The starting design was a 94-residue helical minibinder that sat with its second and third helices against a fungal DUF1748-domain-containing protein.

Target sequence: MAFGRLFHYAFDAALLSTVLAGVRRSSGFSPDTTLISDPTARGIADKFLGVGETVFDMLQGTAVNSSYFKRDQPQPPAGSS

Starting design: PSLEEMLAESKRELEGAAGGSLAEKQAAIGKFKFLLGIKFVMLFQELANEPPDPNLSPAENRRERRRKALEILRYAIRIIAKVRKIAEKVLDNN

Structure prediction before any mutation:
Amino acid sequence: MAFGRLFHYAFDAALLSTVLAGVRRSSGFSPDTTLISDPTARGIADKFLGVGETVFDMLQGTAVNSSYFKRDQPQPPAGSS
Amino acid sequence: PSLEEMLAESKRELEGAAGGSLAEKQAAIGKFKFLLGIKFVMLFQELANEPPDPNLSPAENRRERRRKALEILRYAIRIIAKVRKIAEKVLDNN
């Protein structure tokens, strides 16, 4: 069964789409799918970006739940080295 | 526990799953990637919450925010690619 490998590709695509949603939400910059003249490719791109917006919302909700204590006590994240 | 602590523990679990069953490998990889997604969301939230620099014009502040967002994007792409290679190696070793 090859379902495990396909799962990883889908998971990576979802992460990338989520990151693109984050770029749009933080900076207003997003891919302009109207530049894609092929209607099939444009439709796929629109659906891909839409998945990222949905996943971003779900992860943002999870982050709010897990950061419930952090929002009440403004603490920067632990420094990365 | 902080997100960074959860990521560190998940990374250790992934390293410890290398000799485990297929189900253990997939669970460790999935957990680590899920936590990475949360980390990326929090990075973008921190950027969105940064106040504009009063020494810059509005146009300069927008360009700077775009630059920082693209830096996070580049970092995330690198990490996703690195983790994909690690996951392929772990899964290919049975």
């Amino acid at each position: 069964m090859a379902f495990g490998r396909l799962f990883h590709y889908a998971f990576d695509a979802a992460l990338l789409s989520t990151v693109l949603a984050g770029v749009r939400r933080s900076s207003g910059f997003s891919p302009d799918t109207t530049l894609i003249s092929d209607p099939t490719a444009r439709g796929i791109a629109d659906k891909f970006l839409g998945v990222g917006e949905t996943v971003f919302d779900m992860l943002q909700g999870t982050a709010v739940n897990s950061s419930y204590f952090k929002r009440d006590q403004p603490q920067p994240p632990a420094g990365s080295s | 526990p902080s997100l960074e602590e959860m990521l560190a523990e998940s990374k250790r679990e992934l390293e410890g799953a290398a000799g485990g069953s297929l189900a253990e490998k997939q669970a460790a990889i999935g957990k680590f990637k899920f936590l990475l997604g949360i980390k990326f969301v929090m990075l973008f939230q921190e950027l969105a919450n940064e106040p504009p620099d009063p020494n810059l014009s509005p146009a300069e502040n927008r360009r700077e925010r775009r630059r920082k967002a693209l830096e996070i994007l580049r970092y995330a792409i690198r990490i996703i690619a690195k983790v994909r290679k690690i996951a392929e190696k772990v899964l290919d070793n049975n």

The binder's helix 2 laid Phe34, Phe40, Val41 and Phe44 on a largely hydrophobic surface that included the target's Val19, Val23, Phe56 and Leu59, while its Lys33 formed a salt bridge with the target's Asp12. Helix 3 ran from the target's Phe29 at one end of the site to Arg5 and Tyr9 at the other. All structures and binding outcomes described here were computational predictions, and none was measured.

The first mutant carried Ala69Met, in helix 3, where the alanine rested on the target's Val23. Once this edit was introduced, the design became a weaker binder in the prediction. Methionine reached the target's Val23 and Ser27, and the binder's Arg65 gained a hydrogen bond to the backbone of target Ser26. However, the binder's Leu70 lost the target's Phe29, and its Leu73 lost Val19 and Leu20. The longer side chain probably wedged the neighboring leucines away.

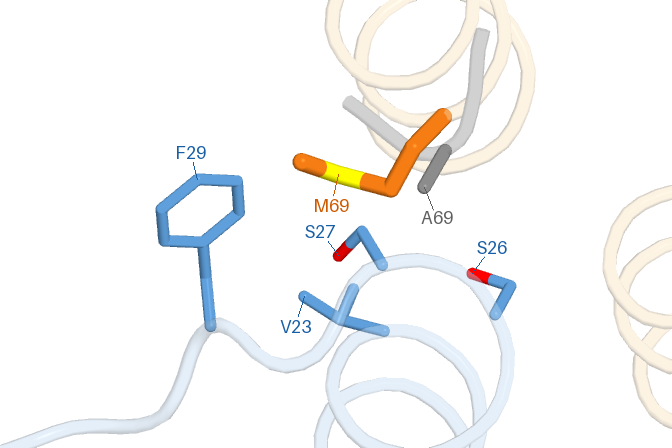
Ala69Met near the target's Val23, Ser26, Ser27 and Phe29, with the old side chain in gray, the new one in orange and target residues in blue. In every panel, a dashed line is a polar contact in that particular model; the discussion ignores those that don't recur across predictions.

Met6Tyr changed a helix 1 residue that had no lasting contact with the target. Compared with the starting design, predicted binding was equivalent. The tyrosine met the target's Tyr68, outside the main site, but this peripheral contact apparently added little, and the edit was not kept.

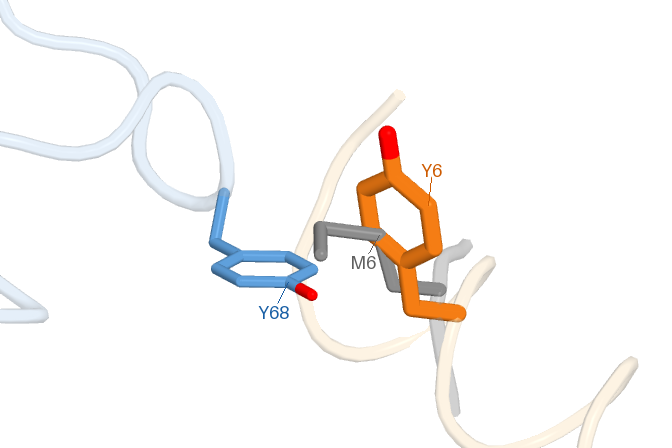
Met6Tyr beside the target's Tyr68.

Leu47Phe/Arg65Gly altered a helix 2 leucine that lay on the target's Ser26 and a helix 3 arginine that lay on Ser26 and Ser27. After these edits, the binder was predicted to hold the target far more loosely than the starting design did. No reliable bound arrangement emerged, so there were no new contacts to read. The ring may have crowded this edge, or glycine may have destabilized its helix, but the two effects could not be separated.

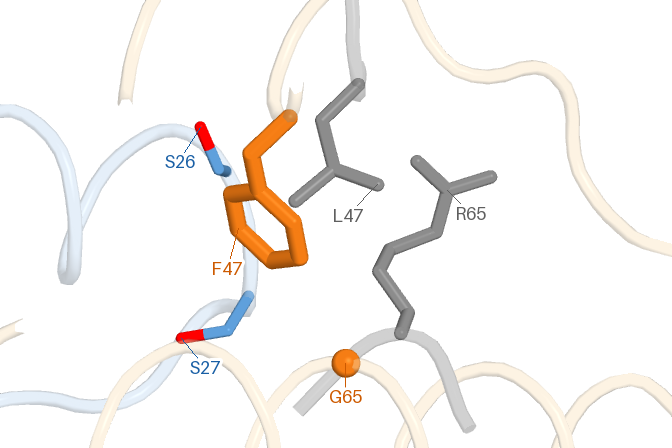
Leu47Phe/Arg65Gly near the target's Ser26 and Ser27.

Gln26Asp replaced a helix 2 glutamine that only grazed the target's Gly4 and His8. With this edit present, the binder's hold was expected to tighten. The aspartate formed a hydrogen bond to the target's His8, and the binder's Glu88 gained one to the target's Tyr9. A short carboxylate is a good partner for a histidine ring and probably helped fix this end of the interface. This mutant became the best design so far.

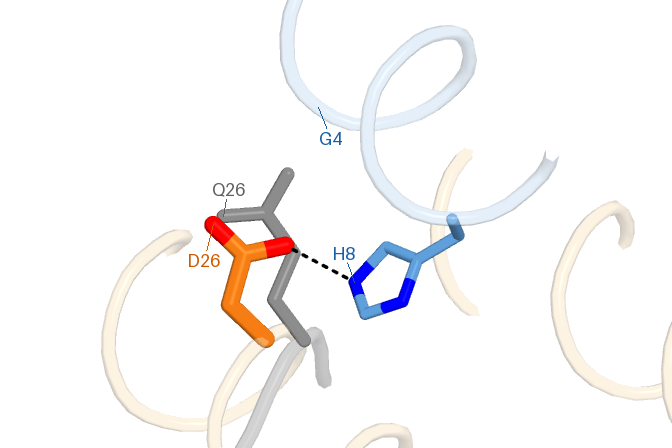
Gln26Asp beside the target's Gly4 and His8.

Ile29Gln/Gly37Trp changed two helix 2 residues: an isoleucine lying against the target's His8 and a glycine in faint contact with the target's Leu15 and Leu59. Once both edits were introduced, the design became a far weaker binder by prediction, and the complex could not be modelled with confidence. Tryptophan may have been too large for the space over the glycine, although the loss of the isoleucine could also have contributed.

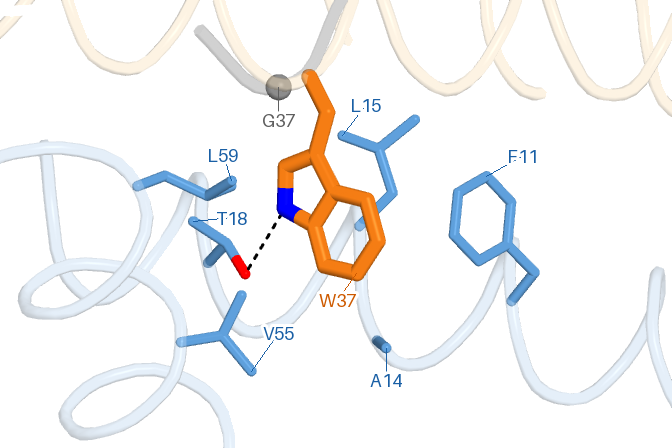
Gly37Trp among the target's Phe11, Ala14, Leu15, Thr18, Val55 and Leu59.

In Phe44Ile/Arg84Glu, the original helix 2 phenylalanine had spanned the target's Val19, Gly22, Val23, Ser26 and Phe56, and the helix 3 arginine had leaned on the target's Tyr9. Against the best design so far, computed binding was worse. Isoleucine retained only the target's Gly22 and Phe56. Glutamate still touched Tyr9 but brought a negative charge close to the target's Asp12. Lost packing and charge repulsion were both plausible causes, and neither was tested alone.

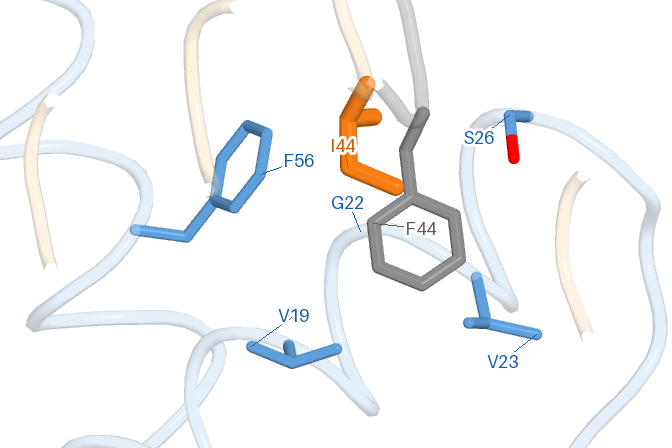
Phe44Ile facing the target's Val19, Gly22, Val23, Ser26 and Phe56.

Met6Tyr was next made in the Gln26Asp background, where the helix 1 methionine still had no regular partner. After this edit, the binder was predicted to hold on about as tightly as the best design so far. This time the ring met the target's Phe69 instead of Tyr68, a switch that suggested it had no well-defined pocket.

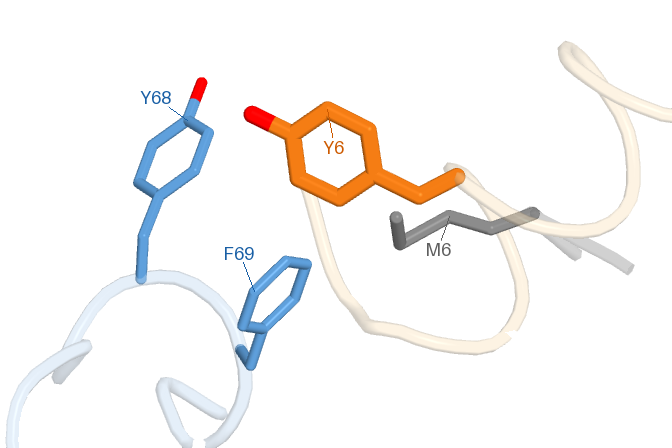
Met6Tyr near the target's Tyr68 and Phe69.

Phe32Tyr added a hydroxyl group to a helix 2 residue that made no persistent contact with the target. With the edit in place, the predicted hold stayed much the same. Tyrosine found no partner either, as might be expected for a conservative change away from the binding surface.

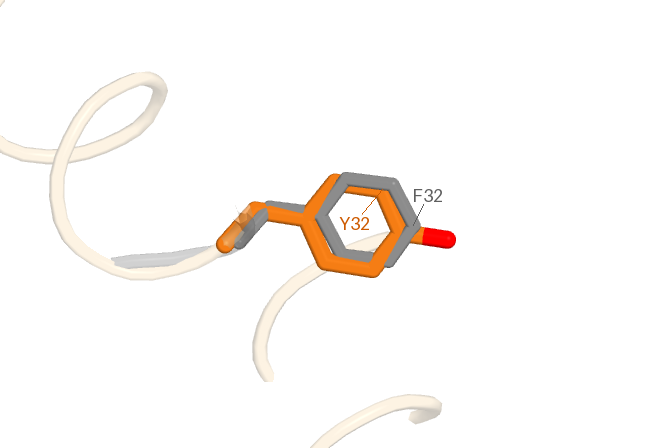
Phe32Tyr, with no target residue close enough to be drawn.

Gly37Phe placed a ring on helix 2 where glycine had just brushed the target's Leu15 and Leu59. Once it was introduced, the design became a weaker binder in the model. Phenylalanine contacted the target's Ala14, Leu15, Val55 and Leu59, and the binder's Phe40 also reached Leu15. Yet the binder's Lys33 lost its packing on that leucine, and its Arg84 and Glu88 both lost the target's Tyr9. The added bulk probably shifted the binder, buying local contacts at the expense of others.

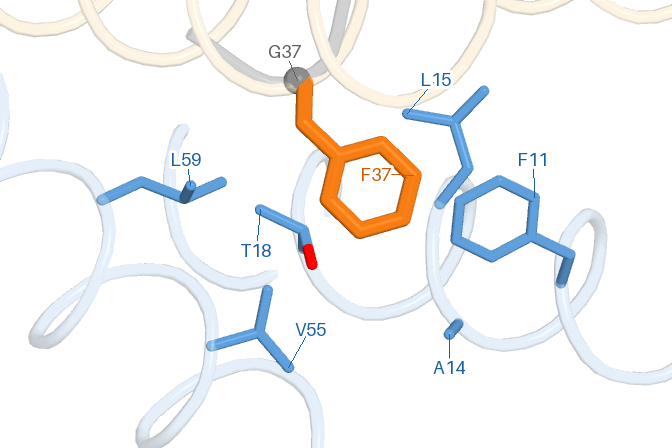
Gly37Phe among the target's Phe11, Ala14, Leu15, Thr18, Val55 and Leu59.

Arg66Tyr replaced a helix 3 arginine that lay against Phe29 in a loop of the target. Predicted binding was equivalent to that of the best design so far. Tyrosine kept the target's Phe29 and added Ser27, suggesting that an aromatic ring and the long stem of arginine covered this edge about equally well.

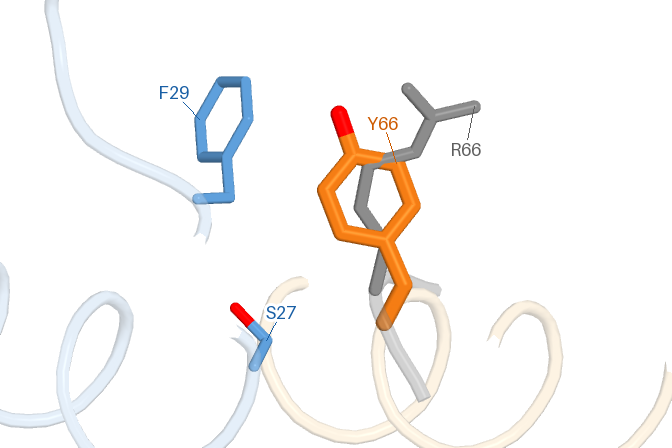
Arg66Tyr beside the target's Ser27 and Phe29.

Ile29Tyr enlarged the helix 2 residue that rested on the target's His8. After this edit, the binder was predicted to hold on more loosely than the best design so far. Tyrosine still lay on His8, and the binder's Met6 picked up the target's Tyr68, but the hydrogen bond from the binder's Glu88 to the target's Tyr9 disappeared. The larger ring may have disturbed the fit at this end of the site.

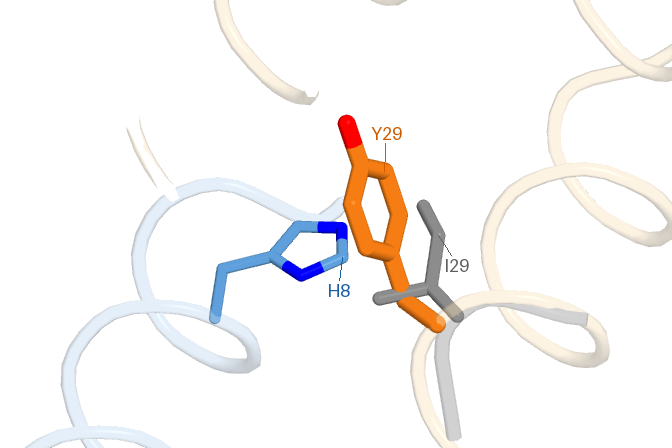
Ile29Tyr against the target's His8.

Arg65Thr shortened the helix 3 side chain that lay along the target's Ser26 and Ser27. With this edit present, the binder's hold was expected to stay about the same. Threonine scarcely reached Ser26, while the binder's Met6 and Met42 gained contacts with the target's Tyr68 and Phe69, respectively. The arginine thus seemed dispensable, unless those distant gains masked its loss.

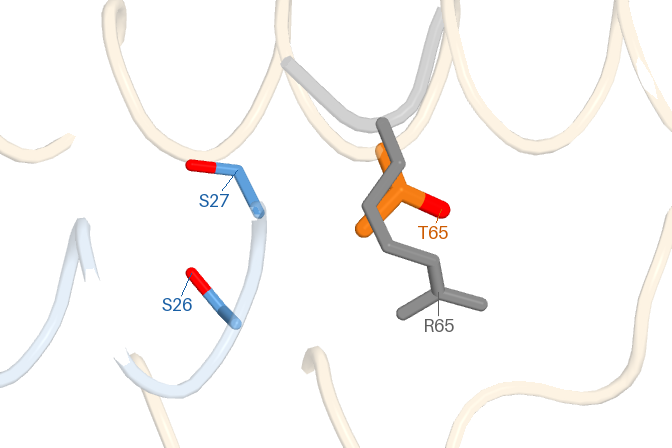
Arg65Thr near the target's Ser26 and Ser27.

Asp26Met exchanged the helix 2 aspartate that was hydrogen-bonded to the target's His8. Once this edit was introduced, the design became a weaker predicted binder. Methionine made no lasting contact, and the binder's Lys33 also lost a hydrogen bond to the backbone of His8. Aspartate had now outperformed both glutamine and methionine, which suggested that the position called for a short, negatively charged hydrogen-bonding group.

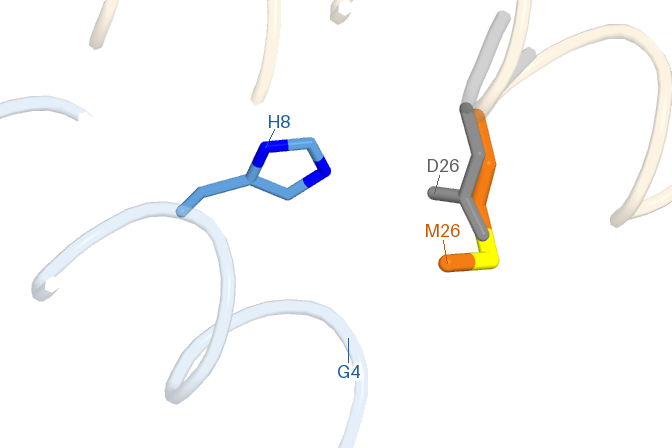
Asp26Met near the target's Gly4 and His8.

Leu73Arg/Glu88Asp changed two helix 3 residues: a leucine covering the target's Val19, Leu20 and Val23, and a glutamate hydrogen-bonded to the target's Tyr9. Against the best design so far, computed binding was better. Arginine gave up Leu20 but kept both valines, presumably through its aliphatic stem. Aspartate retained the hydrogen bond, packed against Tyr9 and formed a salt bridge with the target's Arg5, while the binder's Arg84 gained a salt bridge with the target's Asp12. The improved charge pairing was a likely explanation, although neither edit could be credited alone. Both were carried forward.

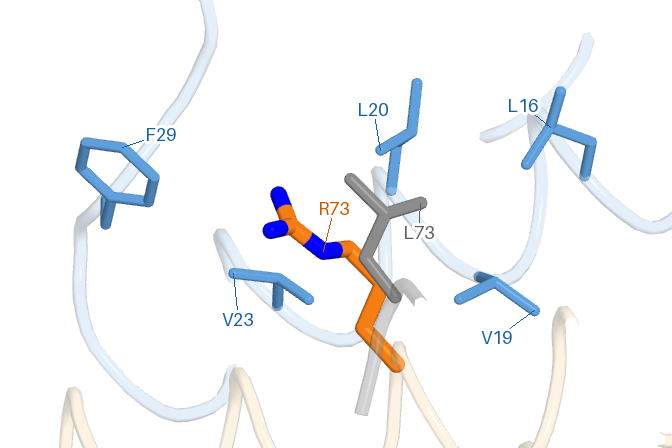
Leu73Arg facing the target's Leu16, Val19, Leu20, Val23 and Phe29.

Lys33Pro replaced a helix 2 lysine that lay on the target's Phe11 and Leu15, paired with Asp12 and donated a hydrogen bond to the backbone of His8. After this edit, the binder was predicted to hold on far more loosely than the best design so far. Proline made only a glancing contact with Leu15. The binder's Asp26 also lost its bond to the target's His8, and its Asp88 stopped packing on the target's Tyr9. Removing a side chain with both nonpolar and charged roles was probably costly, and proline may have distorted the helix as well.

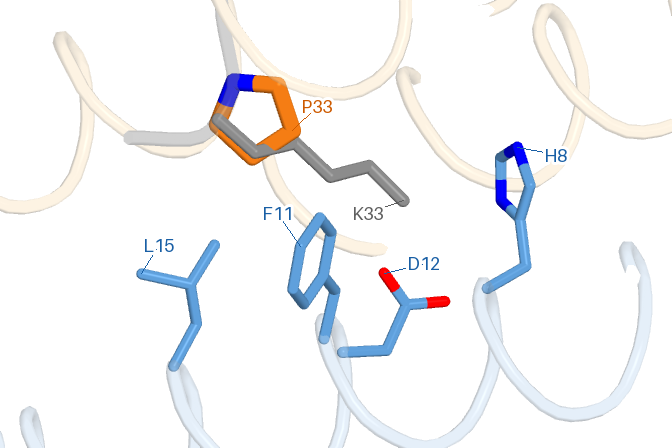
Lys33Pro among the target's His8, Phe11, Asp12 and Leu15.

Pro1Gln changed the binder's N-terminal residue, which lay outside the helices and touched the target's Tyr68 in the best design so far. With this edit present, the hold was predicted to tighten. Glutamine had no consistent contact with the target, so the contacts did not explain the gain. The edit was kept in the best design so far.

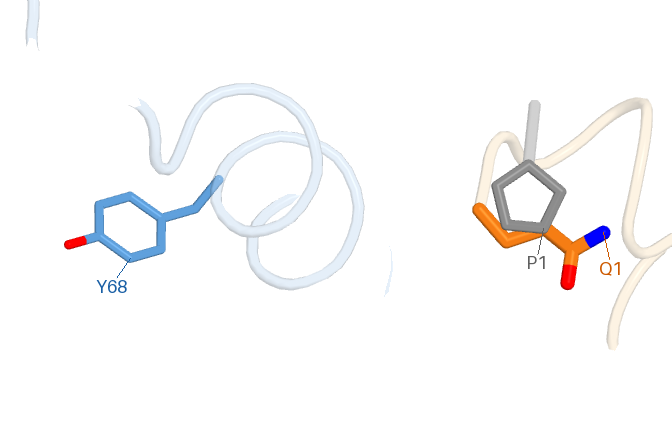
Pro1Gln near the target's Tyr68.

Met6Tyr was then made in this background, where the helix 1 methionine again lacked a stable partner. Once it was introduced, the design became neither a tighter nor a weaker binder by prediction. The ring lay on the target's Tyr68. As in the earlier backgrounds, an aromatic contact outside the main site seemed to contribute little.

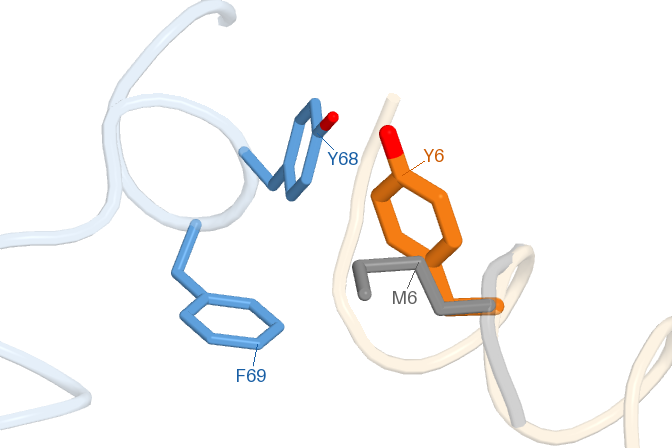
Met6Tyr beside the target's Tyr68 and Phe69.

Lys85Ala trimmed a helix 3 lysine that did not steadily engage the target. Computed binding was equivalent to that of the best design so far. Alanine made no lasting contact either, and since it suits a helix well, the exchange probably left the interface undisturbed.

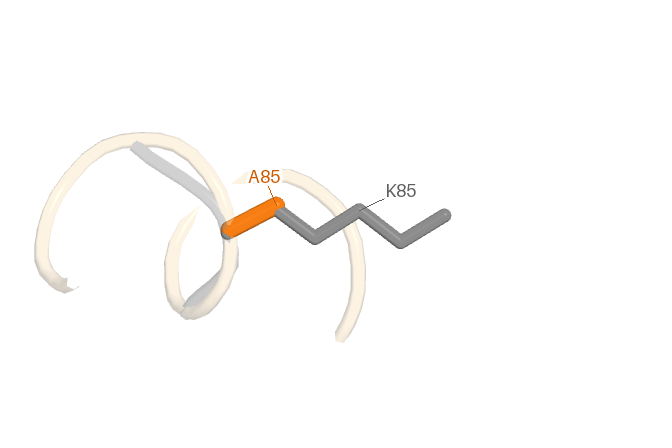
Lys85Ala, with no target residue near enough to be drawn.

Gln45Thr replaced a helix 2 glutamine that was hydrogen-bonded to the target's Gln60. After this edit, the binder was predicted to hold on about as tightly as the best design so far. Threonine also formed a hydrogen bond to Gln60, so either polar side chain could apparently serve. The glutamine was retained.

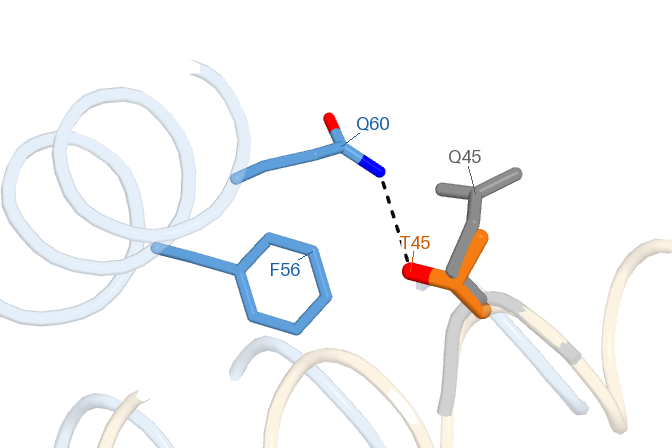
Gln45Thr near the target's Phe56 and Gln60.

The best design overall carried Pro1Gln/Gln26Asp/Leu73Arg/Glu88Asp. It was predicted to bind far better than the starting design, and its interface was modelled with confidence.

Final design: QSLEEMLAESKRELEGAAGGSLAEKDAAIGKFKFLLGIKFVMLFQELANEPPDPNLSPAENRRERRRKALEIRRYAIRIIAKVRKIADKVLDNN

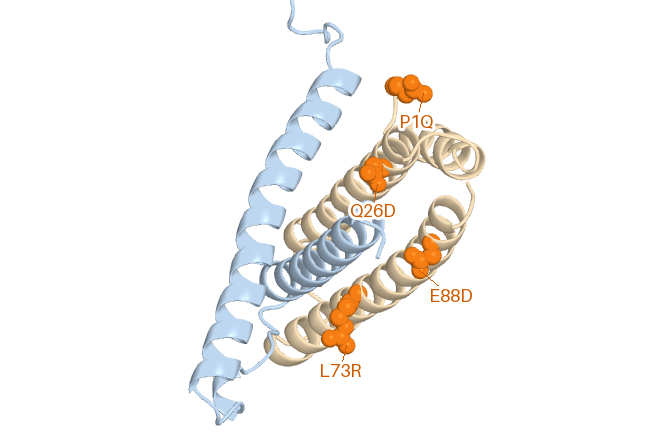
The whole final complex, with the target in pale blue, the binder in pale orange and the side chains that differ from the start as orange spheres.

Taken together, the predictions favored a close hydrophobic fit with complementary charges at one end. The binder's Phe34, Phe40, Val41, Phe44, Ile77 and Ile80 covered the nonpolar surface formed by the target's Leu15, Leu16, Val19, Val23, Phe56 and Leu59, although most of these binder residues were never varied. Within this fit, the predictions preferred a small residue at binder positions 37 and 69, and isoleucine over tyrosine at 29.

At the polar end, the favored design set Asp26 against the target's His8, Lys33 and Arg84 against the target's Asp12, and Asp88 and Asp92 against the target's Arg5, with Asp88 also engaging the target's Tyr9. The evidence was most direct for binder positions 26 and 33, whereas Asp88 and Arg73 were supported only as a pair. Binder positions 6, 32, 45, 65, 66 and 85 each tolerated a substitution without predicted benefit, and glutamine was preferred at position 1 for no evident reason.

The predictions argued against proline at binder position 33, a nonpolar residue at 26, and shrinking Phe44 while placing an acid at 84, near the target's Asp12. They also disfavored bulk where the helices already lay close, because new local contacts there came with the loss of established ones elsewhere.